Client: The target is acylphosphatase, a small enzyme that hydrolyzes acyl phosphates, and the site is a patch made mostly of loops. The binder is an antibody Fv.

Target: MYAIISGRVQGVFFRVNTKNKAYELGLTGWVKNRWDGKVEVACEGAKEKIDKMLEWLKKGPKYAKVTNVEHYFDVKEEGFQDFEIVF

Starting design: VH: QVQLQQSGPRLVRPSQTLSLTCAISGDSINKRGIFWSWIRQSPSRGLEWLGRTDYDSEWFDDYAVSVKSRITVNPDTSRNQFTLQLNSVTPEDTALYYCARDNLQLSLSASGFDYWGQGTLVTVSS VL: QSALTQPASVSGSPGQSITISCTGTSSDIGYNDYVSWYQQHPDKAPKVLLYEVSKRPSGVSSRFSGSKSGNTASLTISGLQAEDQADYHCSSVNSNNKDVFGGGTKLTVL

Structure prediction before any mutation:
Amino acid sequence: MYAIISGRVQGVFFRVNTKNKAYELGLTGWVKNRWDGKVEVACEGAKEKIDKMLEWLKKGPKYAKVTNVEHYFDVKEEGFQDFEIVF
Amino acid sequence: QVQLQQSGPRLVRPSQTLSLTCAISGDSINKRGIFWSWIRQSPSRGLEWLGRTDYDSEWFDDYAVSVKSRITVNPDTSRNQFTLQLNSVTPEDTALYYCARDNLQLSLSASGFDYWGQGTLVTVSS
Amino acid sequence: QSALTQPASVSGSPGQSITISCTGTSSDIGYNDYVSWYQQHPDKAPKVLLYEVSKRPSGVSSRFSGSKSGNTASLTISGLQAEDQADYHCSSVNSNNKDVFGGGTKLTVL
């Protein structure tokens, strides 16, 4: 899955909490802040775990204000070995 | 060590504005990921969150629906403090008022309301 | 009226375990894991015991544990001690990012 998260999402430790959620769910991939204030996420794993990550991303961490989650399931698998915060 | 020191009048007449101040030591009010709240307590209502402010390049606020039309929480970076203003008070606003910190910095420190002021009992009466 | 429902009082004898419930809805307790518990002794400010359902801040005894199932969160106090006699409050962050509290529970140690 590839997702772009909009709203008040960069001042609430969104990337760190996404990484922790990915570890909880057993997902691999990455999370990144964009220059335009959005957050990008790529994750790979079992479908049910990816669906749970998407539902979490729609809510975000404590006090986040997620206004939109643009997401795509039909993405090329990269074979990520871990979940990382990228810059 | 973080301390929250409250001040303000203890008696307010109906229809007037309740104003309280929370002065911060051992932390900075404009530190990203830290949320500064006002919470009140009464025998009939228990604990009630009123509103908060936080800083991330600019100031943000959020208020309880029950008081949204009457409340303002104002940060003051130069004095490292934040204030509560509650307009048009009634006797139902009589309560013990607390300021409190909620620290969201990294997952290891998302601890709920970890520091509280000493409390200020405000009576609304004619 | 409190957004979250707690029993008004509970009691236990020293050494026993007790559990305090906190029931909300799918829009608060059931919405996320931002559930906290506070202990409040008479004439004192509340003190955080648990956050994120079951996590303990440094300095909080392992006798305090938390869980959540559906729309109900629970605080369990094991090995009850006299100093545990206090008021206990639950809180949640609802789907609109508002903090909400329970009505409080008075614990009496017999």

Consultant: All structures and outcomes here are computed from models of the interface, not measured. Numbering is sequential along each chain. At the start, both antibody chains gather around target Lys62 and Tyr63, while the heavy chain also reaches target Phe13 and Arg8. Each mutant is compared with the parent sequence, meaning the best design so far.

Client: What does light-chain Tyr34Val do?

Consultant: Predicted affinity falls. This CDR-L1 tyrosine rests against target Pro61 and Lys62 and hydrogen-bonds to the Lys62 backbone. Valine is probably too short to do either, though the mutant cannot be placed reliably on the target.

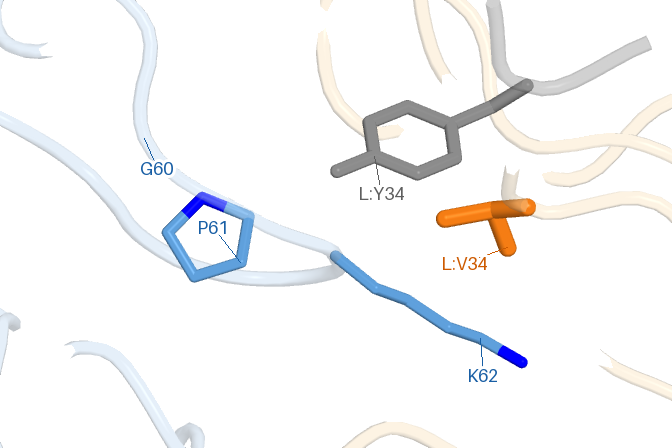
Light-chain Tyr34Val beside target Gly60, Pro61 and Lys62, with the old side chain gray, the new one orange and target residues blue. Here and below, any dashes link polar atoms that lie close in one sampled model; the text goes by what most predictions agree on, which may be fewer bonds.

Client: And light-chain Asn97Lys, in CDR-L3?

Consultant: It ranks higher and becomes the parent sequence. Asparagine touches target Tyr63 and bonds to the Ala64 backbone. Lysine hydrogen-bonds to the backbone of target Lys59, Pro61, Lys62 and Ala64, and lies along Ala64 and Lys65. Its long reach and charged tip seem to suit the loop's carbonyl oxygens, outweighing a new approach of light-chain Lys98 to the similarly charged target Lys65. Heavy-chain Leu108 also gains contact with target Val16.

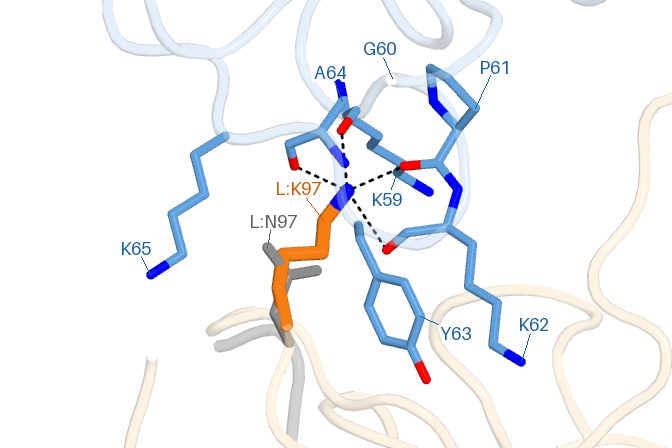
Light-chain Asn97Lys with the target stretch from Lys59 to Lys65.

Client: How about heavy-chain Leu104Asp, in CDR-H3?

Consultant: The predicted effect is negative. Leucine sits against target Phe13 and Tyr63, whereas aspartate only grazes Phe13. Contacts nearby rearrange, but apparently do not repay the lost nonpolar packing against those rings.

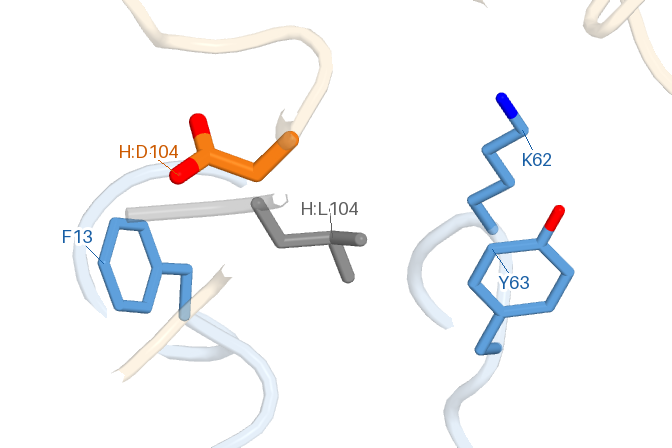
Heavy-chain Leu104Asp with target Phe13, Lys62 and Tyr63.

Client: What if heavy-chain Gln105Ile comes with light-chain Lys97Thr?

Consultant: That mutant ranks lower. Either residue at heavy-chain 105 contacts target Phe13. Threonine touches target Tyr63 and Lys65 but makes none of lysine's backbone hydrogen bonds, a plausible cause that the paired swaps leave unproven.

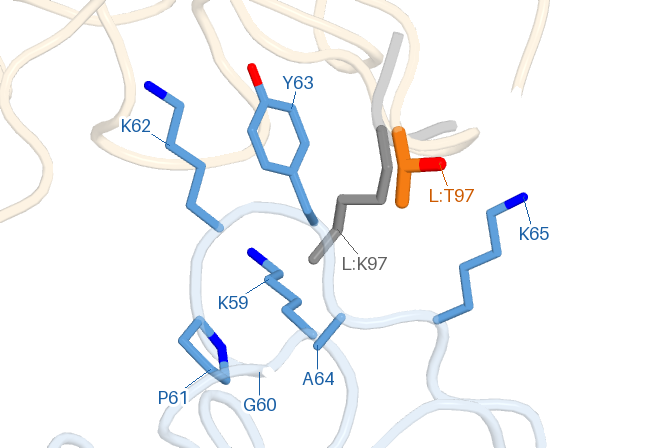
Light-chain Lys97Thr with target Lys59 through Lys65.

Client: And heavy-chain Gln105Asn with light-chain Lys97Asn?

Consultant: Predicted affinity decreases. Heavy-chain 105 still meets target Phe13, while light-chain 97 returns to touching target Tyr63 and bonding only to the Ala64 backbone. Lysine's reach again seems valuable, although the heavy-chain swap may contribute.

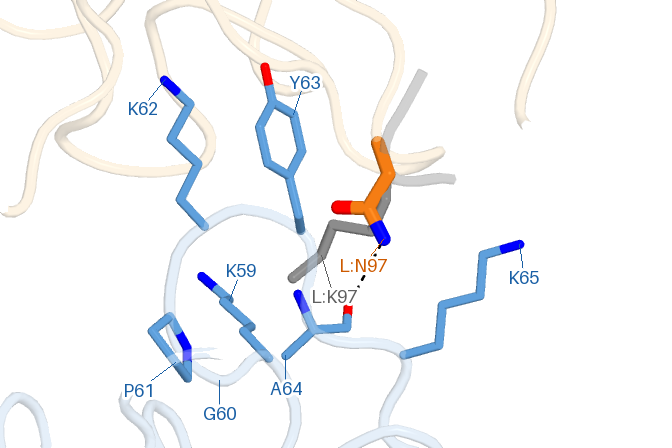
Light-chain Lys97Asn with target Lys59 through Lys65.

Client: What happens with light-chain Asn32Gly?

Consultant: The calculation disfavors it. Neither residue holds a lasting contact with the target, but nearby light-chain Tyr34 moves its backbone hydrogen bond from target Lys62 to Gly60. Glycine may loosen CDR-L1 and so act indirectly.

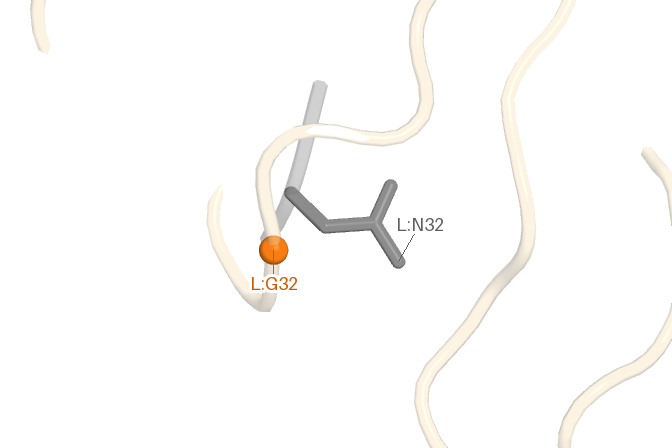
Light-chain Asn32Gly, with no target residue near enough to draw.

Client: How does light-chain Asp99Glu fare?

Consultant: It ranks lower. This CDR-L3 aspartate both hydrogen-bonds to target Tyr63 and nestles against it. Glutamate keeps the bond but loses the packing, suggesting that the extra length spoils a close fit.

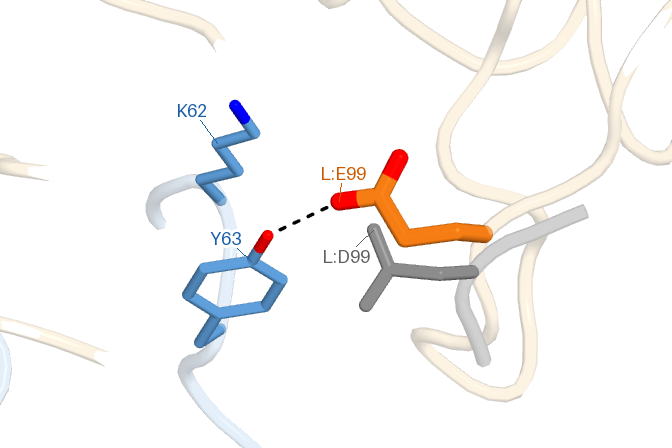
Light-chain Asp99Glu with target Lys62 and Tyr63.

Client: What about heavy-chain Arg52Met plus light-chain Tyr34Leu?

Consultant: Predicted affinity falls sharply. Methionine preserves the CDR-H2 contact with target Tyr63. Leucine still touches target Lys62, but loses Pro61 and the backbone hydrogen bond. Light-chain Val93 and Lys97 also lose packing, and a new salt bridge from light-chain Asp99 to target Lys62 does not compensate. The blame cannot be assigned to either swap alone.

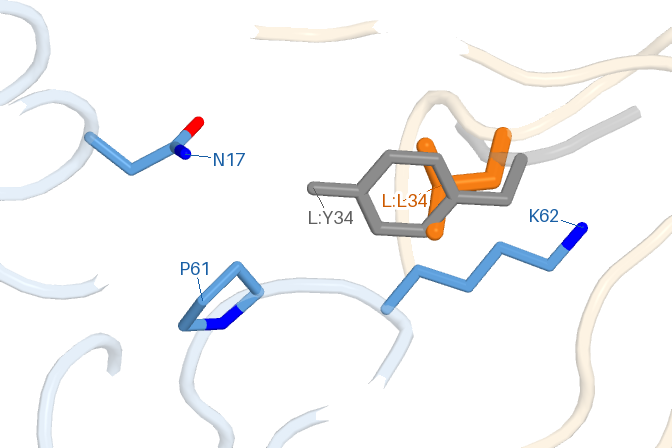
Light-chain Tyr34Leu with target Asn17, Pro61 and Lys62.

Client: And heavy-chain Asp102Ile?

Consultant: The predicted effect is strongly negative. This CDR-H3 aspartate forms a salt bridge with target Lys62 and a hydrogen bond with Tyr63. Isoleucine merely leans on Tyr63, so the position appears to need polar partners for those side chains.

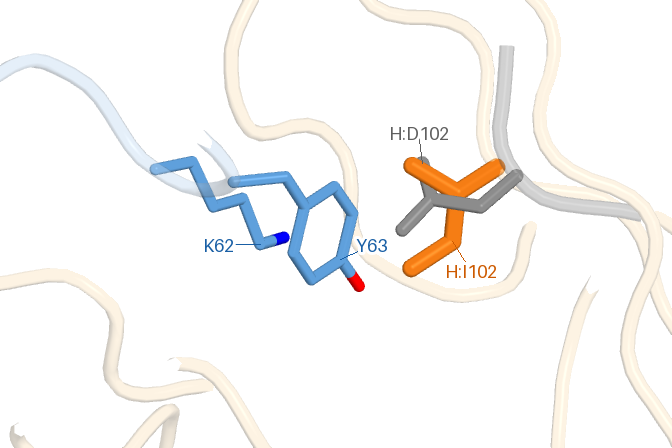
Heavy-chain Asp102Ile with target Lys62 and Tyr63.

Client: What does light-chain Tyr34Phe give?

Consultant: Predicted affinity decreases. The ring still lies against target Pro61 and Lys62, but the bond to the Lys62 backbone disappears. Since phenylalanine lacks only the hydroxyl, that group probably matters in its own right.

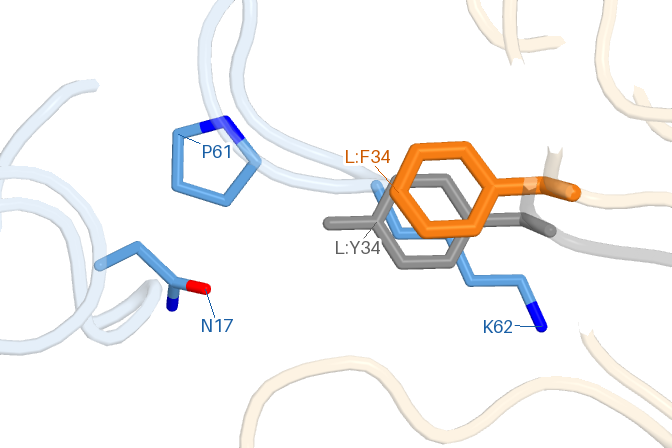
Light-chain Tyr34Phe with target Asn17, Pro61 and Lys62.

Client: And light-chain Tyr34Gln?

Consultant: This ranks lower too. Glutamine touches target Lys62 but neither packs against Pro61 nor makes the backbone bond. A polar tip on a flexible side chain seems no substitute for one held out by a ring.

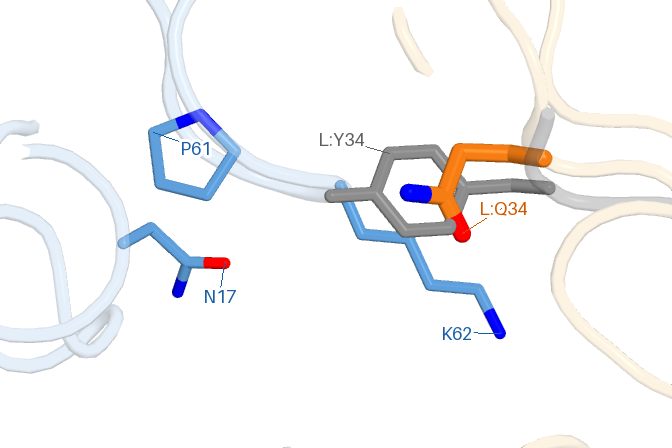
Light-chain Tyr34Gln with target Asn17, Pro61 and Lys62.

Client: How do heavy-chain Leu108His and Gly112Ala do together?

Consultant: They are heavily disfavored by the calculation. In the parent sequence's CDR-H3, Leu108 touches target Val16 and bonds through its backbone to Asn17, while Gly112 skims target Lys62. The mutant has no dependable modelled placement, so contacts cannot explain the drop.

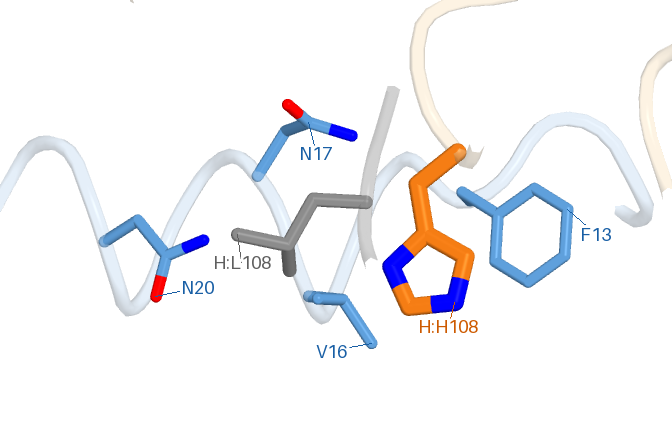
Heavy-chain Leu108His with target Phe13, Val16, Asn17 and Asn20.

Client: What about heavy-chain Leu104Arg with light-chain Tyr34His?

Consultant: The pair ranks far lower. It replaces both the leucine against target Phe13 and Tyr63 and the tyrosine against Pro61 and Lys62. How this mutant sits is uncertain, as is each swap's share of the loss.

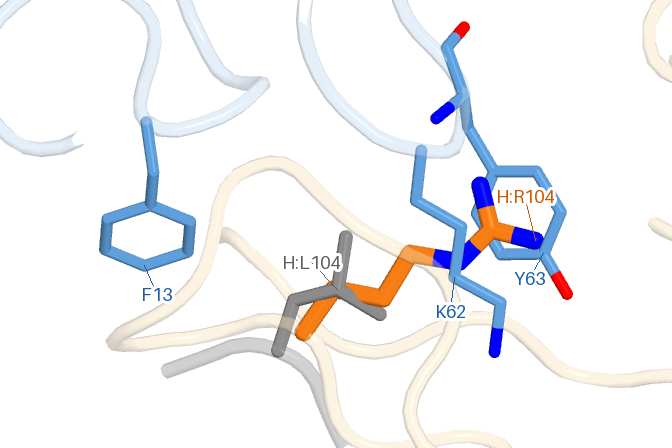
Heavy-chain Leu104Arg, overlaid on the earlier design's pose, with target Phe13, Lys62 and Tyr63.

Client: And heavy-chain Ser57Asp with heavy-chain Leu104Asp?

Consultant: Predicted affinity rises, and both swaps join light-chain Lys97 in the parent sequence. Ser57, in CDR-H2, has no stable target contact, but Asp57 forms a salt bridge with target Arg15 and touches Phe87. Asp104 gives up leucine's aromatic contacts and just brushes target Lys62.

The antibody also shifts. Heavy-chain Phe35 gains target Val12 and Phe13, and heavy-chain Arg32 gains Val16. Heavy-chain Asp54 and Phe60 lose their contacts with target Arg8, and heavy-chain Asp62 loses its salt bridge to target Lys65. Because Leu104Asp alone ranks lower, Asp57 probably drives the gain. Whether Asp104 helps in the new pose is unknown.

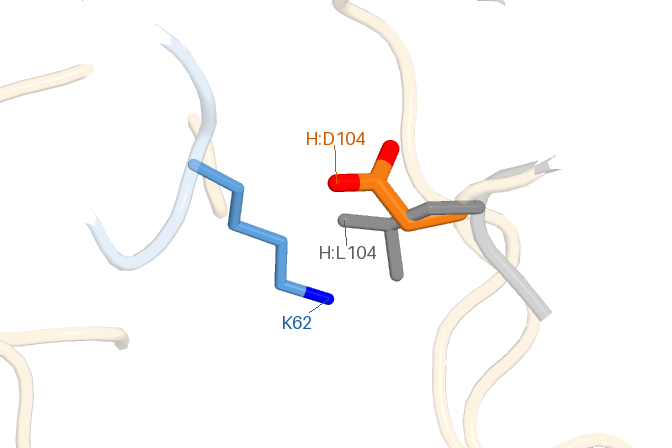
Heavy-chain Leu104Asp near target Lys62, with the old binder overlaid on the new pose.

Client: What does heavy-chain Ser107Arg do?

Consultant: Predicted affinity decreases steeply. This CDR-H3 serine has no regular target partner, and arginine scarcely reaches target Asn20. Elsewhere, heavy-chain Asp56 loses hydrogen bonds to target Phe13 and Arg15, and heavy-chain Arg32 leaves Val16. The bulkier residue may unsettle the wider fit.

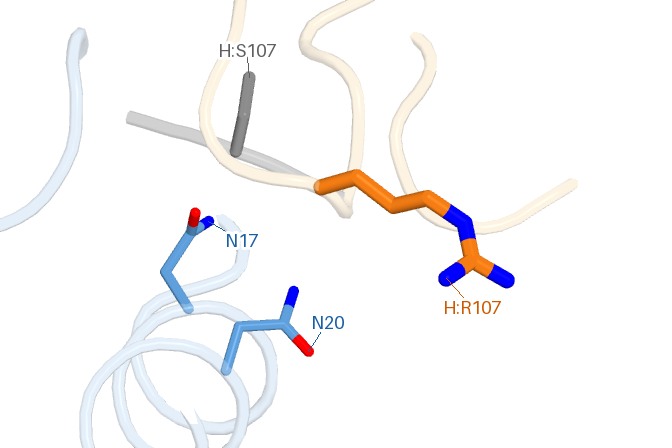
Heavy-chain Ser107Arg with target Asn17 and Asn20.

Client: And heavy-chain Phe35Leu with heavy-chain Ser107Glu?

Consultant: That mutant ranks much lower. Phe35, in CDR-H1, spans target Val12, Phe13 and Tyr63, while leucine retains only Tyr63. Glutamate grazes target Asn20, and heavy-chain Asp56 loses its backbone bond to target Arg15. The missing ring, the larger residue at 107, or both could be responsible.

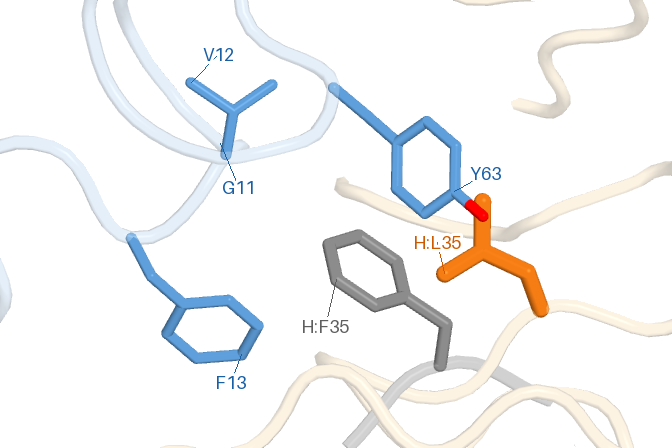
Heavy-chain Phe35Leu with target Gly11, Val12, Phe13 and Tyr63.

Client: How about heavy-chain Gln105Ile by itself?

Consultant: Predicted affinity is about unchanged, so the parent sequence stays. In this pose glutamine has no persistent target contact, and isoleucine only brushes target Asn17 and Asn20. Heavy-chain Asp104 settles against target Lys62, and heavy-chain Leu106 gains target Asn17 and Trp56, without a net benefit.

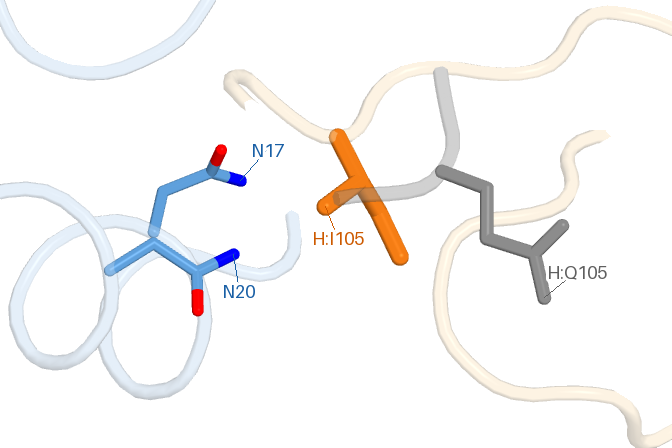
Heavy-chain Gln105Ile with target Asn17 and Asn20.

Client: What happens with heavy-chain Arg32Glu?

Consultant: The calculation favors it, and the swap is kept. In CDR-H1, arginine touches target Phe13 and Val16, whereas glutamate keeps only Val16. Heavy-chain Asp56 gains a hydrogen bond to the target Gly11 backbone. Negative charge may suit a site rich in arginine and lysine, but Glu32 forms no salt bridge, and its own contacts do not explain the gain.

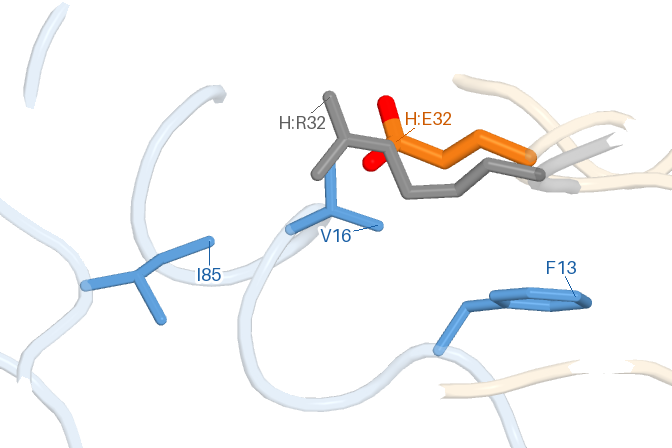
Heavy-chain Arg32Glu with target Phe13, Val16 and Ile85.

Client: Which design is best overall?

Consultant: The one carrying light-chain Asn97Lys and heavy-chain Arg32Glu, Ser57Asp and Leu104Asp. It ranks far above the start, with a confidently predicted interface.

Final design: VH: QVQLQQSGPRLVRPSQTLSLTCAISGDSINKEGIFWSWIRQSPSRGLEWLGRTDYDDEWFDDYAVSVKSRITVNPDTSRNQFTLQLNSVTPEDTALYYCARDNDQLSLSASGFDYWGQGTLVTVSS VL: QSALTQPASVSGSPGQSITISCTGTSSDIGYNDYVSWYQQHPDKAPKVLLYEVSKRPSGVSSRFSGSKSGNTASLTISGLQAEDQADYHCSSVNSNKKDVFGGGTKLTVL

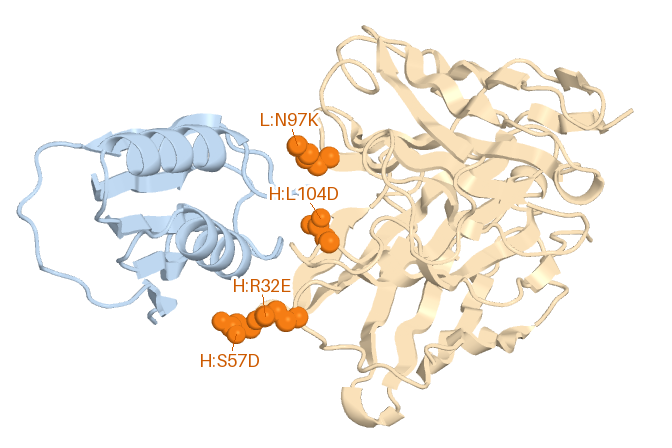
The whole final complex, with the target pale blue, the binder pale orange and side chains that differ from the start as orange spheres.

Client: So what does this target want from a binder?

Consultant: The predictions favor closely fitted polar groups around target Lys62 and Tyr63. That means aspartate at heavy-chain 102 for both side chains, aspartate rather than glutamate at light-chain 99, and lysine at light-chain 97 to reach the loop's backbone. Tyrosine is preferred to every replacement tried at light-chain 34, although in the final pose it keeps only its packing against target Lys62.

Around target Gly11 to Arg15, the favored design sets the aromatic heavy-chain Phe35 across Val12 and Phe13, and pairs the acidic heavy-chain Asp56 and Asp57 with Arg15. Glutamate also outranks arginine at heavy-chain 32.

The calculations argue against a nonpolar residue at heavy-chain 102, long charged residues at heavy-chain 107, glycine at light-chain 32, and heavy-chain Asp104 without Asp57.